# A helical minibinder against a BrnT family toxin

An aspartate projects from a helix of the target, a BrnT family toxin from Gammaproteobacteria. The rest of the site includes a loop and strands bearing charged and hydrophobic side chains.

Target sequence: MKVEYDESKNQRNIEARGLPFTLVDRFDFDGALEVEQLVKGERRYFALGHIEGRLHVLVYTLRGDAVRVTSLRKANKREVRKYGAFCES

Starting minibinder, 85 residues: NVEGIETEEEAEEAEKEFIEEFEEIKKEYPKISRALLRMFKSGMRRQMRKIKKAKTKREKRRVIKRFIRYYKKYERKFKRAVKDQ

Structure prediction before any mutation:
């Protein structure tokens, strides 16, 4: 998978959360619950899915030949509950 | 329609049809992201491996159901990418 991102955002995310954007290579897209929003003419995807057994929120867009990562964080308790309900449906 | 898929061969044919349609539409709309196709193919490869490994009829039905869900997710993304043009 080709991945791109803003390096400054990546460094801030590492410092604040310990989550390098390269972790997207381990994200479970197959099992993810996704929603999308059109933002200034570009589709933005909000994916709730696992990295190494822990639920995360990944925000990304599709640009050219690449997945562009804009945000990555651990899921909060409300999102864990939402994901549980999704899996039971 | 993919909802009727019950076999590995039917799943393979559905994947092929998606790829062919994507390539034809991309000729008309060159800005549609090829990353969408890469993600589709990567996930389909994973789903196909699970279908091949399924040992019971129940397990195979479960895996095929997940295949259909995955396929429909990308079908929607593709249709929206076309509409965004």
């Amino acid at each position: 998978m080709k991945v791109e991102y803003d390096e400054s955002k990546n460094q801030r995310n590492i410092e604040a959360r310990g989550l390098p954007f390269t972790l997207v290579d381990r994200f479970d897209f197959d099992g993810a619950l996704e929603v999308e929003q059109l933002v200034k003419g570009e589709r933005r995807y909000f994916a709730l899915g696992h990295i190494e057994g822990r639920l995360h929120v990944l925000v990304y867009t599709l640009r050219g030949d690449a997945v562009r990562v804009t945000s990555l964080r651990k899921a909060n308790k409300r999102e864990v509950r939402k994901y549980g309900a999704f899996c039971e449906s | 329609n993919v909802e009727g898929i019950e076999t590995e061969e039917e799943a393979e044919e559905a994947e092929k049809e998606f790829i062919e349609e994507f390539e034809e539409i991309k000729k008309e709309y060159p800005k549609i992201s090829r990353a969408l196709l890469r993600m589709f193919k990567s996930g389909m490869r994973r789903q196909m491996r699970k279908i091949k490994k399924a040992k019971t009829k129940r397990e195979k039905r479960r895996v095929i159901k997940r295949f259909i869900r995955y396929y429909k997710k990308y079908e929607r993304k593709f249709k929206r990418a076309v509409k965004d043009q």

That aspartate, D30, initially met binder residues R46, Q47 and Y70. The start of the binder's second helix lay against the target loop at G64 and D65, while its third helix reached target strand residues E34, E36 and R43.

Every structure and outcome here reflects a computed view of the interface, not a laboratory measurement. Each variant was compared with the parent sequence, meaning the best design up to that point.

## 1. Position 84

D to V at position 84 lowered predicted affinity. The aspartate, late in the third helix, had formed a salt bridge with target R43. Valine cannot pair with that charge, a plausible cost, although the variant could not be placed reliably on the target.

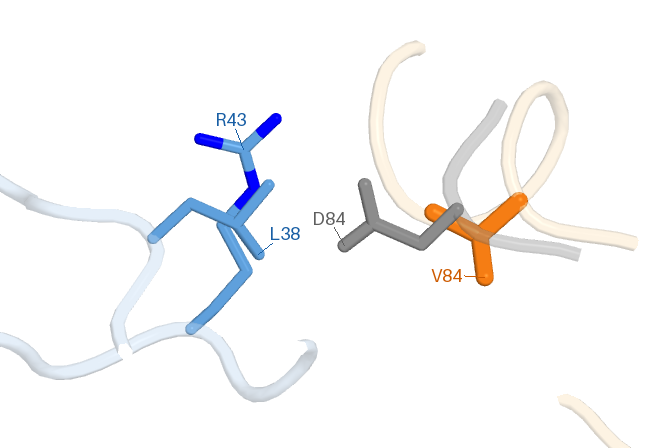
D to V at position 84, with the old side chain gray, the new one orange, and target L38 and R43 blue. The close-ups each come from a single predicted structure, whose polar contacts are dashed; a bond that most other predictions lack is treated as absent in the text.

## 2. Position 73

Binding after K to W at position 73 was predicted to be worse than that of the parent sequence. This third-helix lysine had hydrogen-bonded to the backbone of target F29. No dependable arrangement emerged with tryptophan, whose rigid ring may not fit where a slender amine reached.

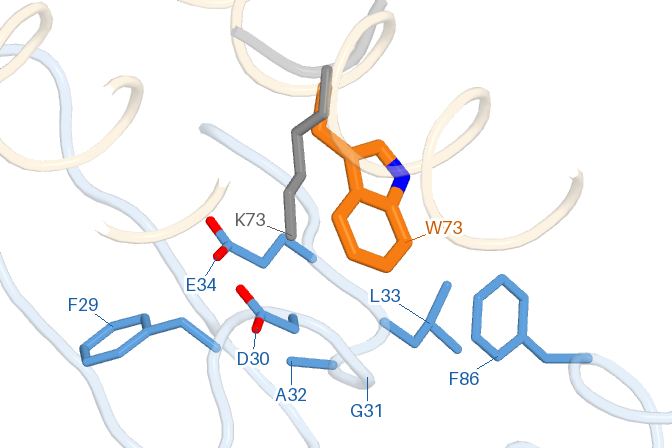
K to W at position 73, near target F29, D30, A32 and E34.

## 3. Position 80

Modelled with R to K at position 80, the binder seemed to hold about as well. Lysine reproduced arginine's contacts from the third helix, resting against target E36 and R43 and forming a salt bridge with E36. It also left a positive charge near R43. The parent sequence kept arginine.

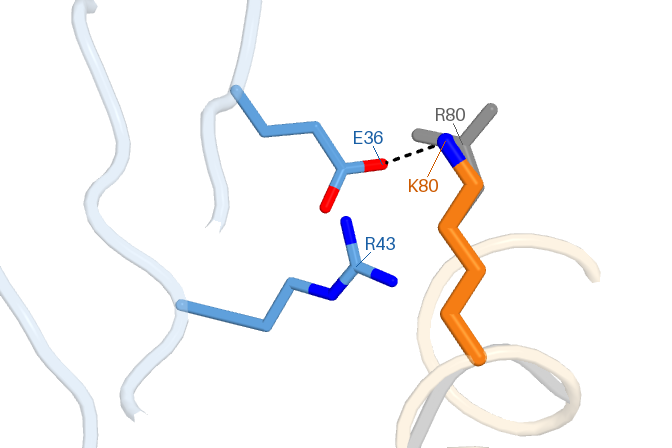
R to K at position 80, beside target E36 and R43.

## 4. Position 35

A to F at position 35 brought computed affinity down. Alanine, early in the second helix, had nestled against target D65 and A66. The variant's placement was uncertain, but so close an approach probably leaves little room for a phenyl ring.

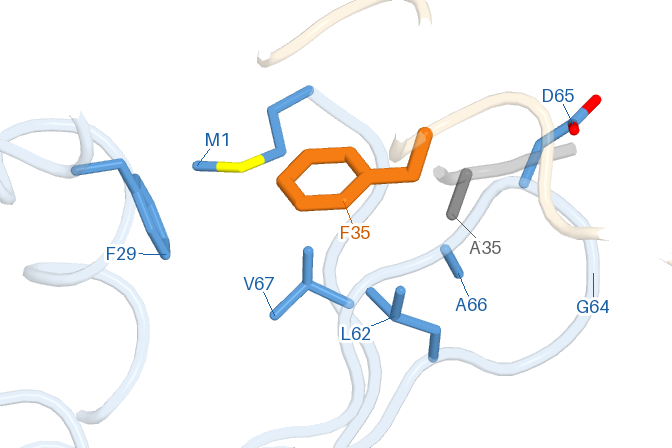
A to F at position 35, among target L62, G64, D65 and A66.

## 5. Position 33

After S to N at position 33, expected binding was weaker. This loop serine had touched target L62 and hydrogen-bonded to the backbone of target G64. Asparagine can also form hydrogen bonds, but its extra length may spoil the geometry; the model settled on no trustworthy complex.

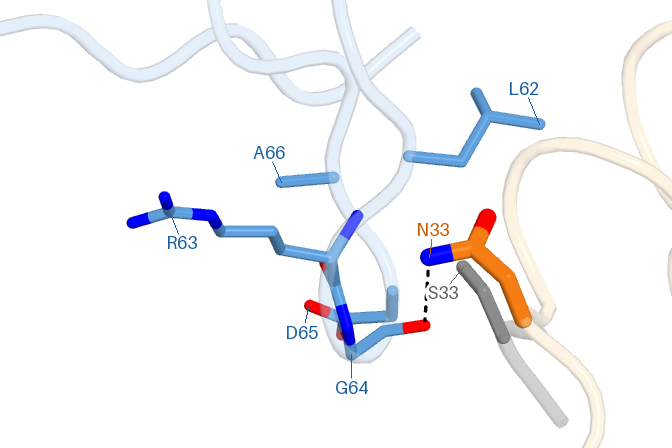
S to N at position 33, near target L62, R63 and G64.

## 6. Position 46

The variant with R to Y at position 46 appeared a weaker binder in the model. Arginine had reached from the second helix to lie against target D30 in a salt bridge. Losing that charge pairing probably mattered, though tyrosine's own contacts could not be established.

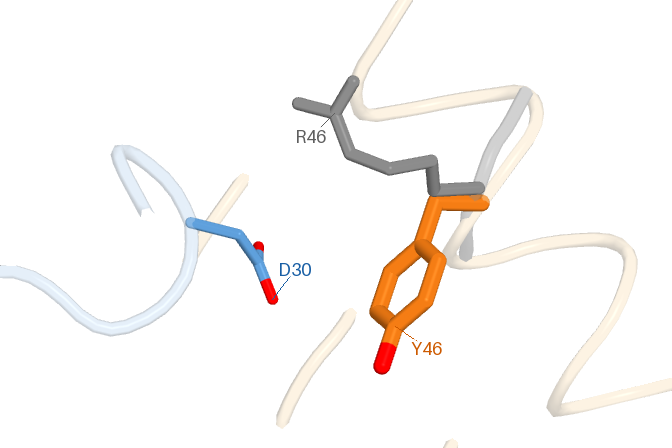
R to Y at position 46, beside target D30.

## 7. Position 43

G to S at position 43 raised predicted affinity sharply. Glycine had only grazed target D30, whereas serine formed a hydrogen bond with it. The small hydroxyl apparently filled a gap beside the carboxylate, and replacing flexible glycine may also have steadied the second helix. This variant became the parent sequence.

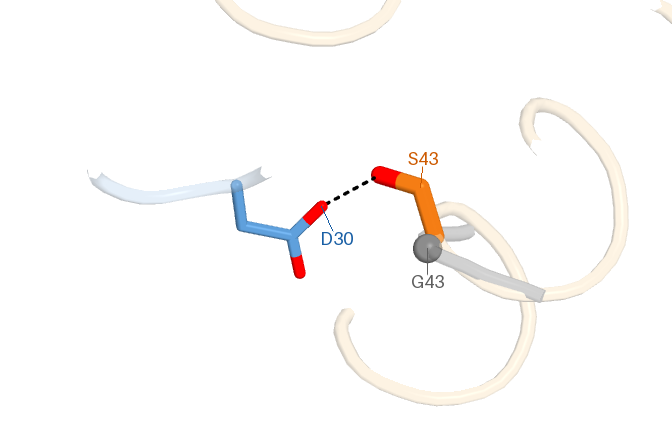
G to S at position 43, beside target D30.

## 8. Position 43

Binding after S to K at position 43 was computed to be far worse. The edit removed the hydroxyl that bonded to target D30, and no reliable docking remained. Although lysine complements aspartate in charge, it was probably too long for this space. Serine stayed.

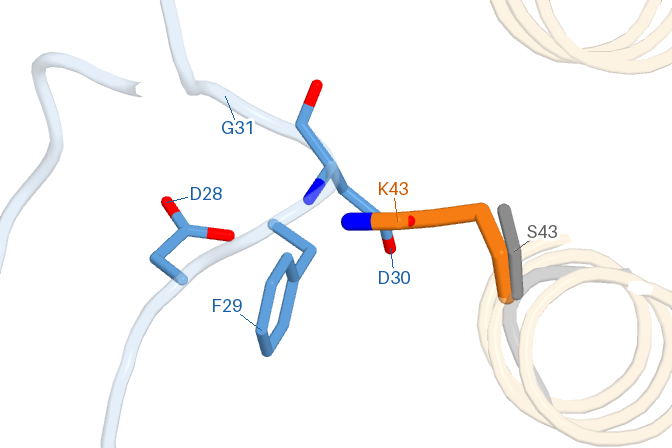
S to K at position 43, overlaid on the earlier design's pose near target D28, F29, D30 and G31.

## 9. Position 47

With Q to Y at position 47, the modelled binder seemed much weaker. Glutamine, on the second helix, had hydrogen-bonded to target D30; tyrosine lay against that residue and bonded to its backbone. Binder A35 and K73 gained bonds to the target backbone, but binder M39 lost contact with target Y60. The ring may have shifted the helix at the expense of hydrophobic packing.

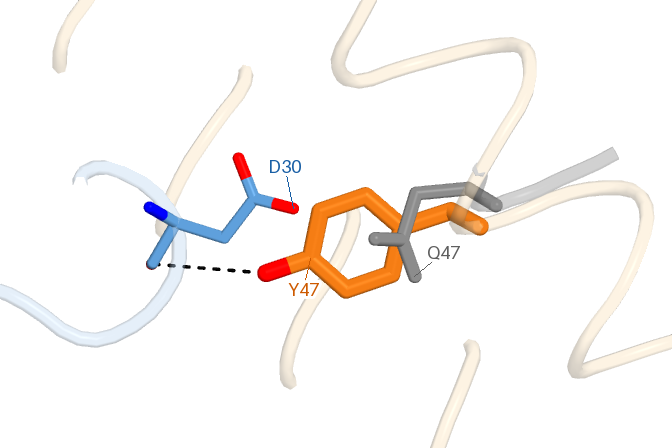
Q to Y at position 47, beside target D30.

## 10. Position 80

R to N at position 80 moved predicted affinity up. Asparagine exchanged the salt bridge to target E36 for a hydrogen bond and still rested on target R43. A neutral amide may suit these neighbouring opposite charges better than either arginine or lysine. The edit was carried forward.

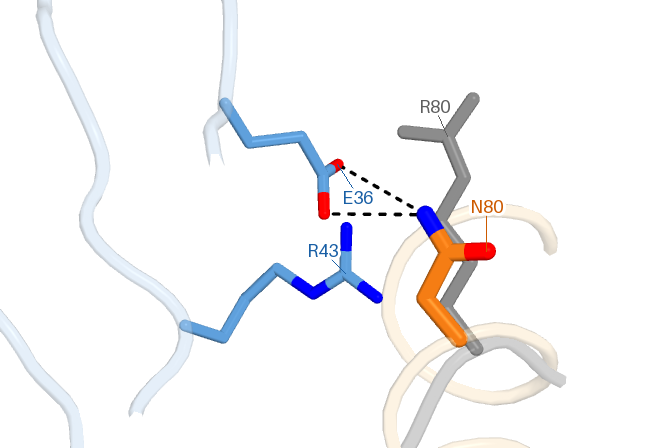
R to N at position 80, beside target E36 and R43.

## 11. Position 70

After Y to I at position 70, binding was predicted to be far better than that of the parent sequence. Both side chains leaned on target D30 from the third helix. Nearby, binder K73 gave up a bond to the D30 backbone and gained packing and a salt bridge with target E34, while binder A35 gained a backbone bond to target G64. The smaller isoleucine perhaps let the helices seat more closely, and it was retained.

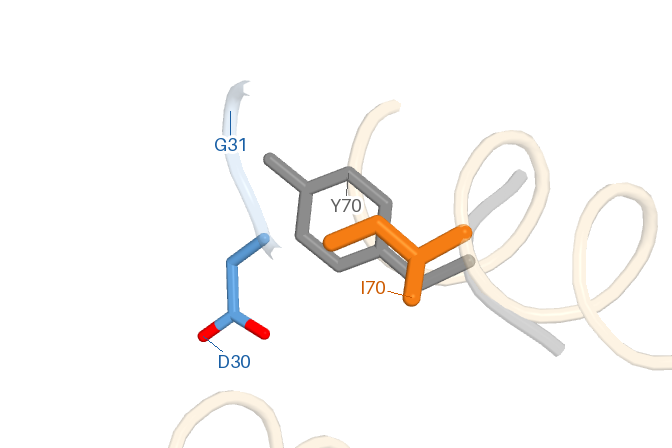
Y to I at position 70, near target D30 and G31.

## 12. Position 77

Modelling suggested that K to L at position 77 made a much weaker binder. Leucine preserved the third helix's contact with target Y45, but lost lysine's salt bridge to target E34 and hydrogen bond to target Y60. Binder R76 picked up contacts with target E34 and E36, apparently too little to replace the missing amine.

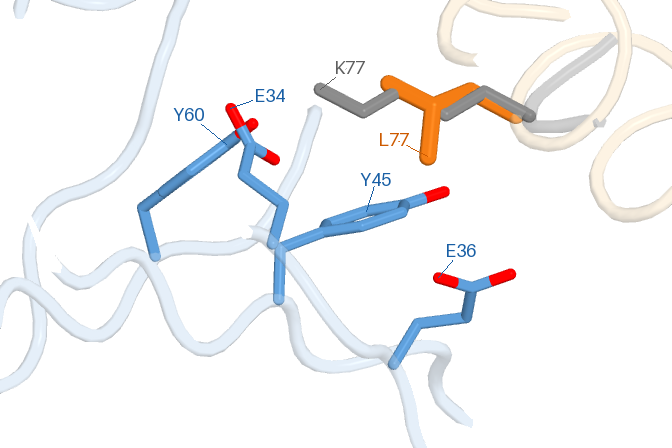
K to L at position 77, among target E34, E36, Y45 and Y60.

## 13. Position 84

D to W at position 84 reduced computed affinity. Tryptophan settled against target L38, and binder N80 added packing on target E36, but the salt bridge to target R43 disappeared. Together with the valine result, this suggested that charge matters more here than hydrophobic surface.

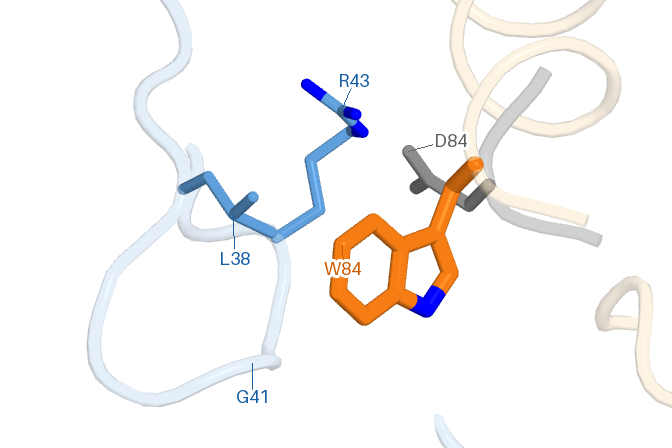
D to W at position 84, near target L38, G41 and R43.

## 14. Position 76

Predicted binding after R to K at position 76 was on par with that of the parent sequence. Either residue merely brushed target E36 from the third helix, so an exchange that preserved charge presumably had little to disturb. Arginine remained.

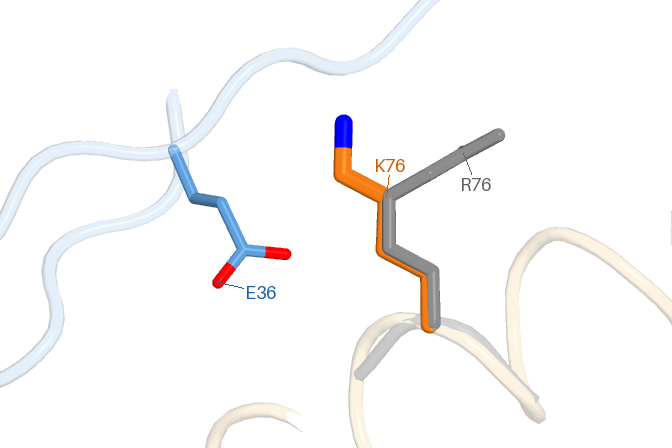
R to K at position 76, near target E36.

## 15. Position 66

The variant with R to T at position 66 seemed much the same as a binder when modelled. This third-helix arginine had skimmed target D28, D30 and G31, while threonine made no lasting contact. Mere proximity to the acidic patch seemed to contribute little, and the edit was not kept.

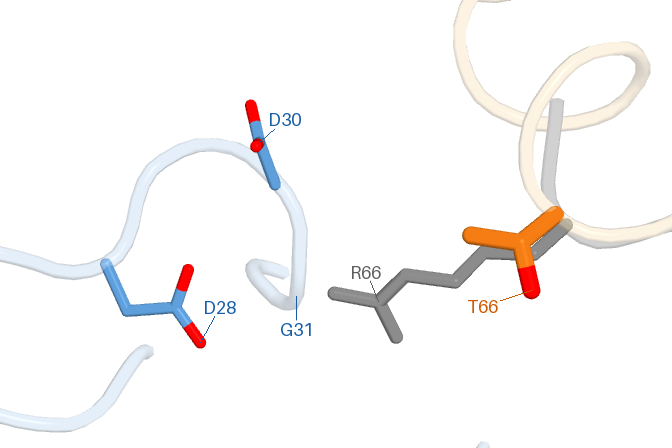
R to T at position 66, near target D28, D30 and G31.

## 16. Position 26

K to M at position 26 left expected affinity about level. Neither side chain consistently reached the target from the first helix, which probably explains the indifference. The parent sequence was unchanged.

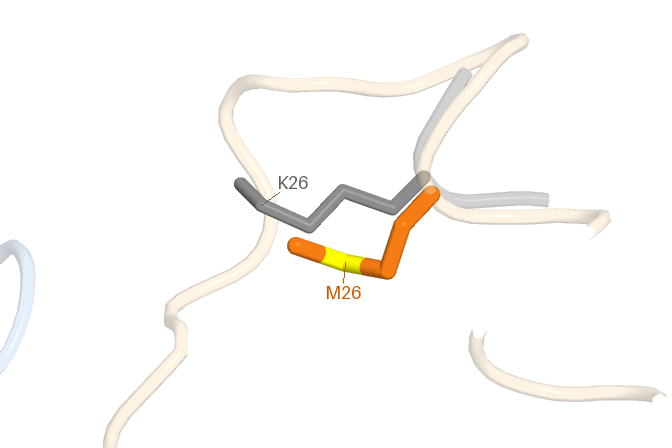
K to M at position 26, with no target residue close enough to be drawn.

## 17. Position 33

After S to Y at position 33, predicted binding was far worse. Serine's packing on target L62 and bond to the target G64 backbone gave way to a glancing contact with G64. Binder R34 gained packing on target D65, but binder M39 parted from target Y60. Like asparagine, tyrosine seemed too large for this loop position.

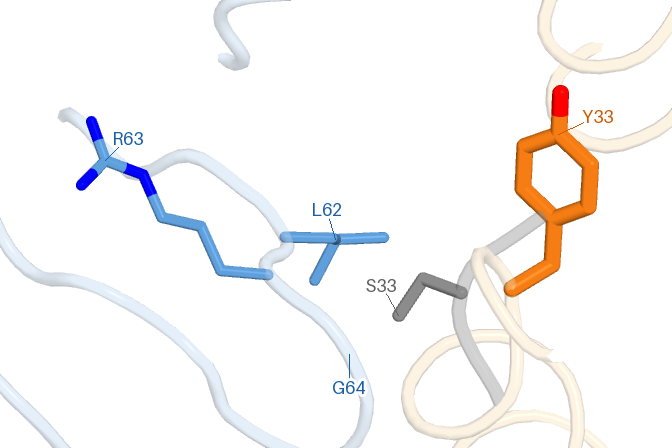
S to Y at position 33, near target L62, R63 and G64.

## What the target asks of a binder

The best design combined G to S at position 43, Y to I at position 70 and R to N at position 80. It was predicted to bind far better than the start, with a confidently modelled interface.

Final sequence: NVEGIETEEEAEEAEKEFIEEFEEIKKEYPKISRALLRMFKSSMRRQMRKIKKAKTKREKRRVIKRFIRIYKKYERKFKNAVKDQ

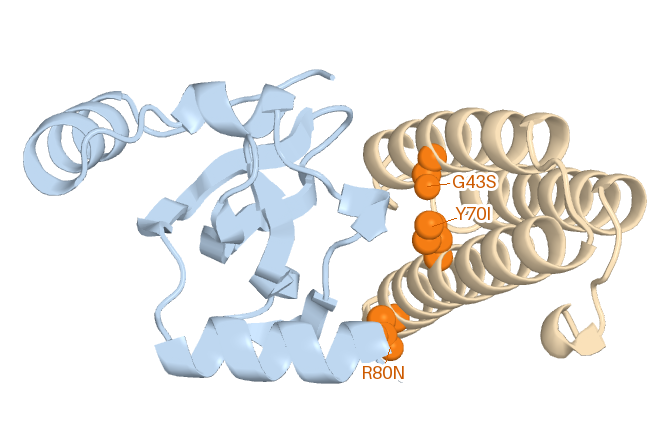
The final complex, with the target pale blue, the binder pale orange, and side chains that differ from the start as orange spheres.

Around target D30, the predictions favor a small hydroxyl at binder position 43, arginine at 46, glutamine at 47 and a compact hydrophobe at 70. Along the target's strands, they favor lysines at binder positions 73 and 77 for target E34, a neutral amide at 80 for target E36, and an acid at 84 for target R43.

Near the target loop, they favor small side chains at binder positions 33 and 35. Binder L36 and M39 supplied hydrophobic packing nearby, though neither was varied, while binder positions 26, 66 and 76 tolerated the edits tried. The predictions argue against adding bulk at binder positions 33, 35, 43 and 47, and against trading the charges at 46, 73, 77 and 84 for aromatic or aliphatic surface.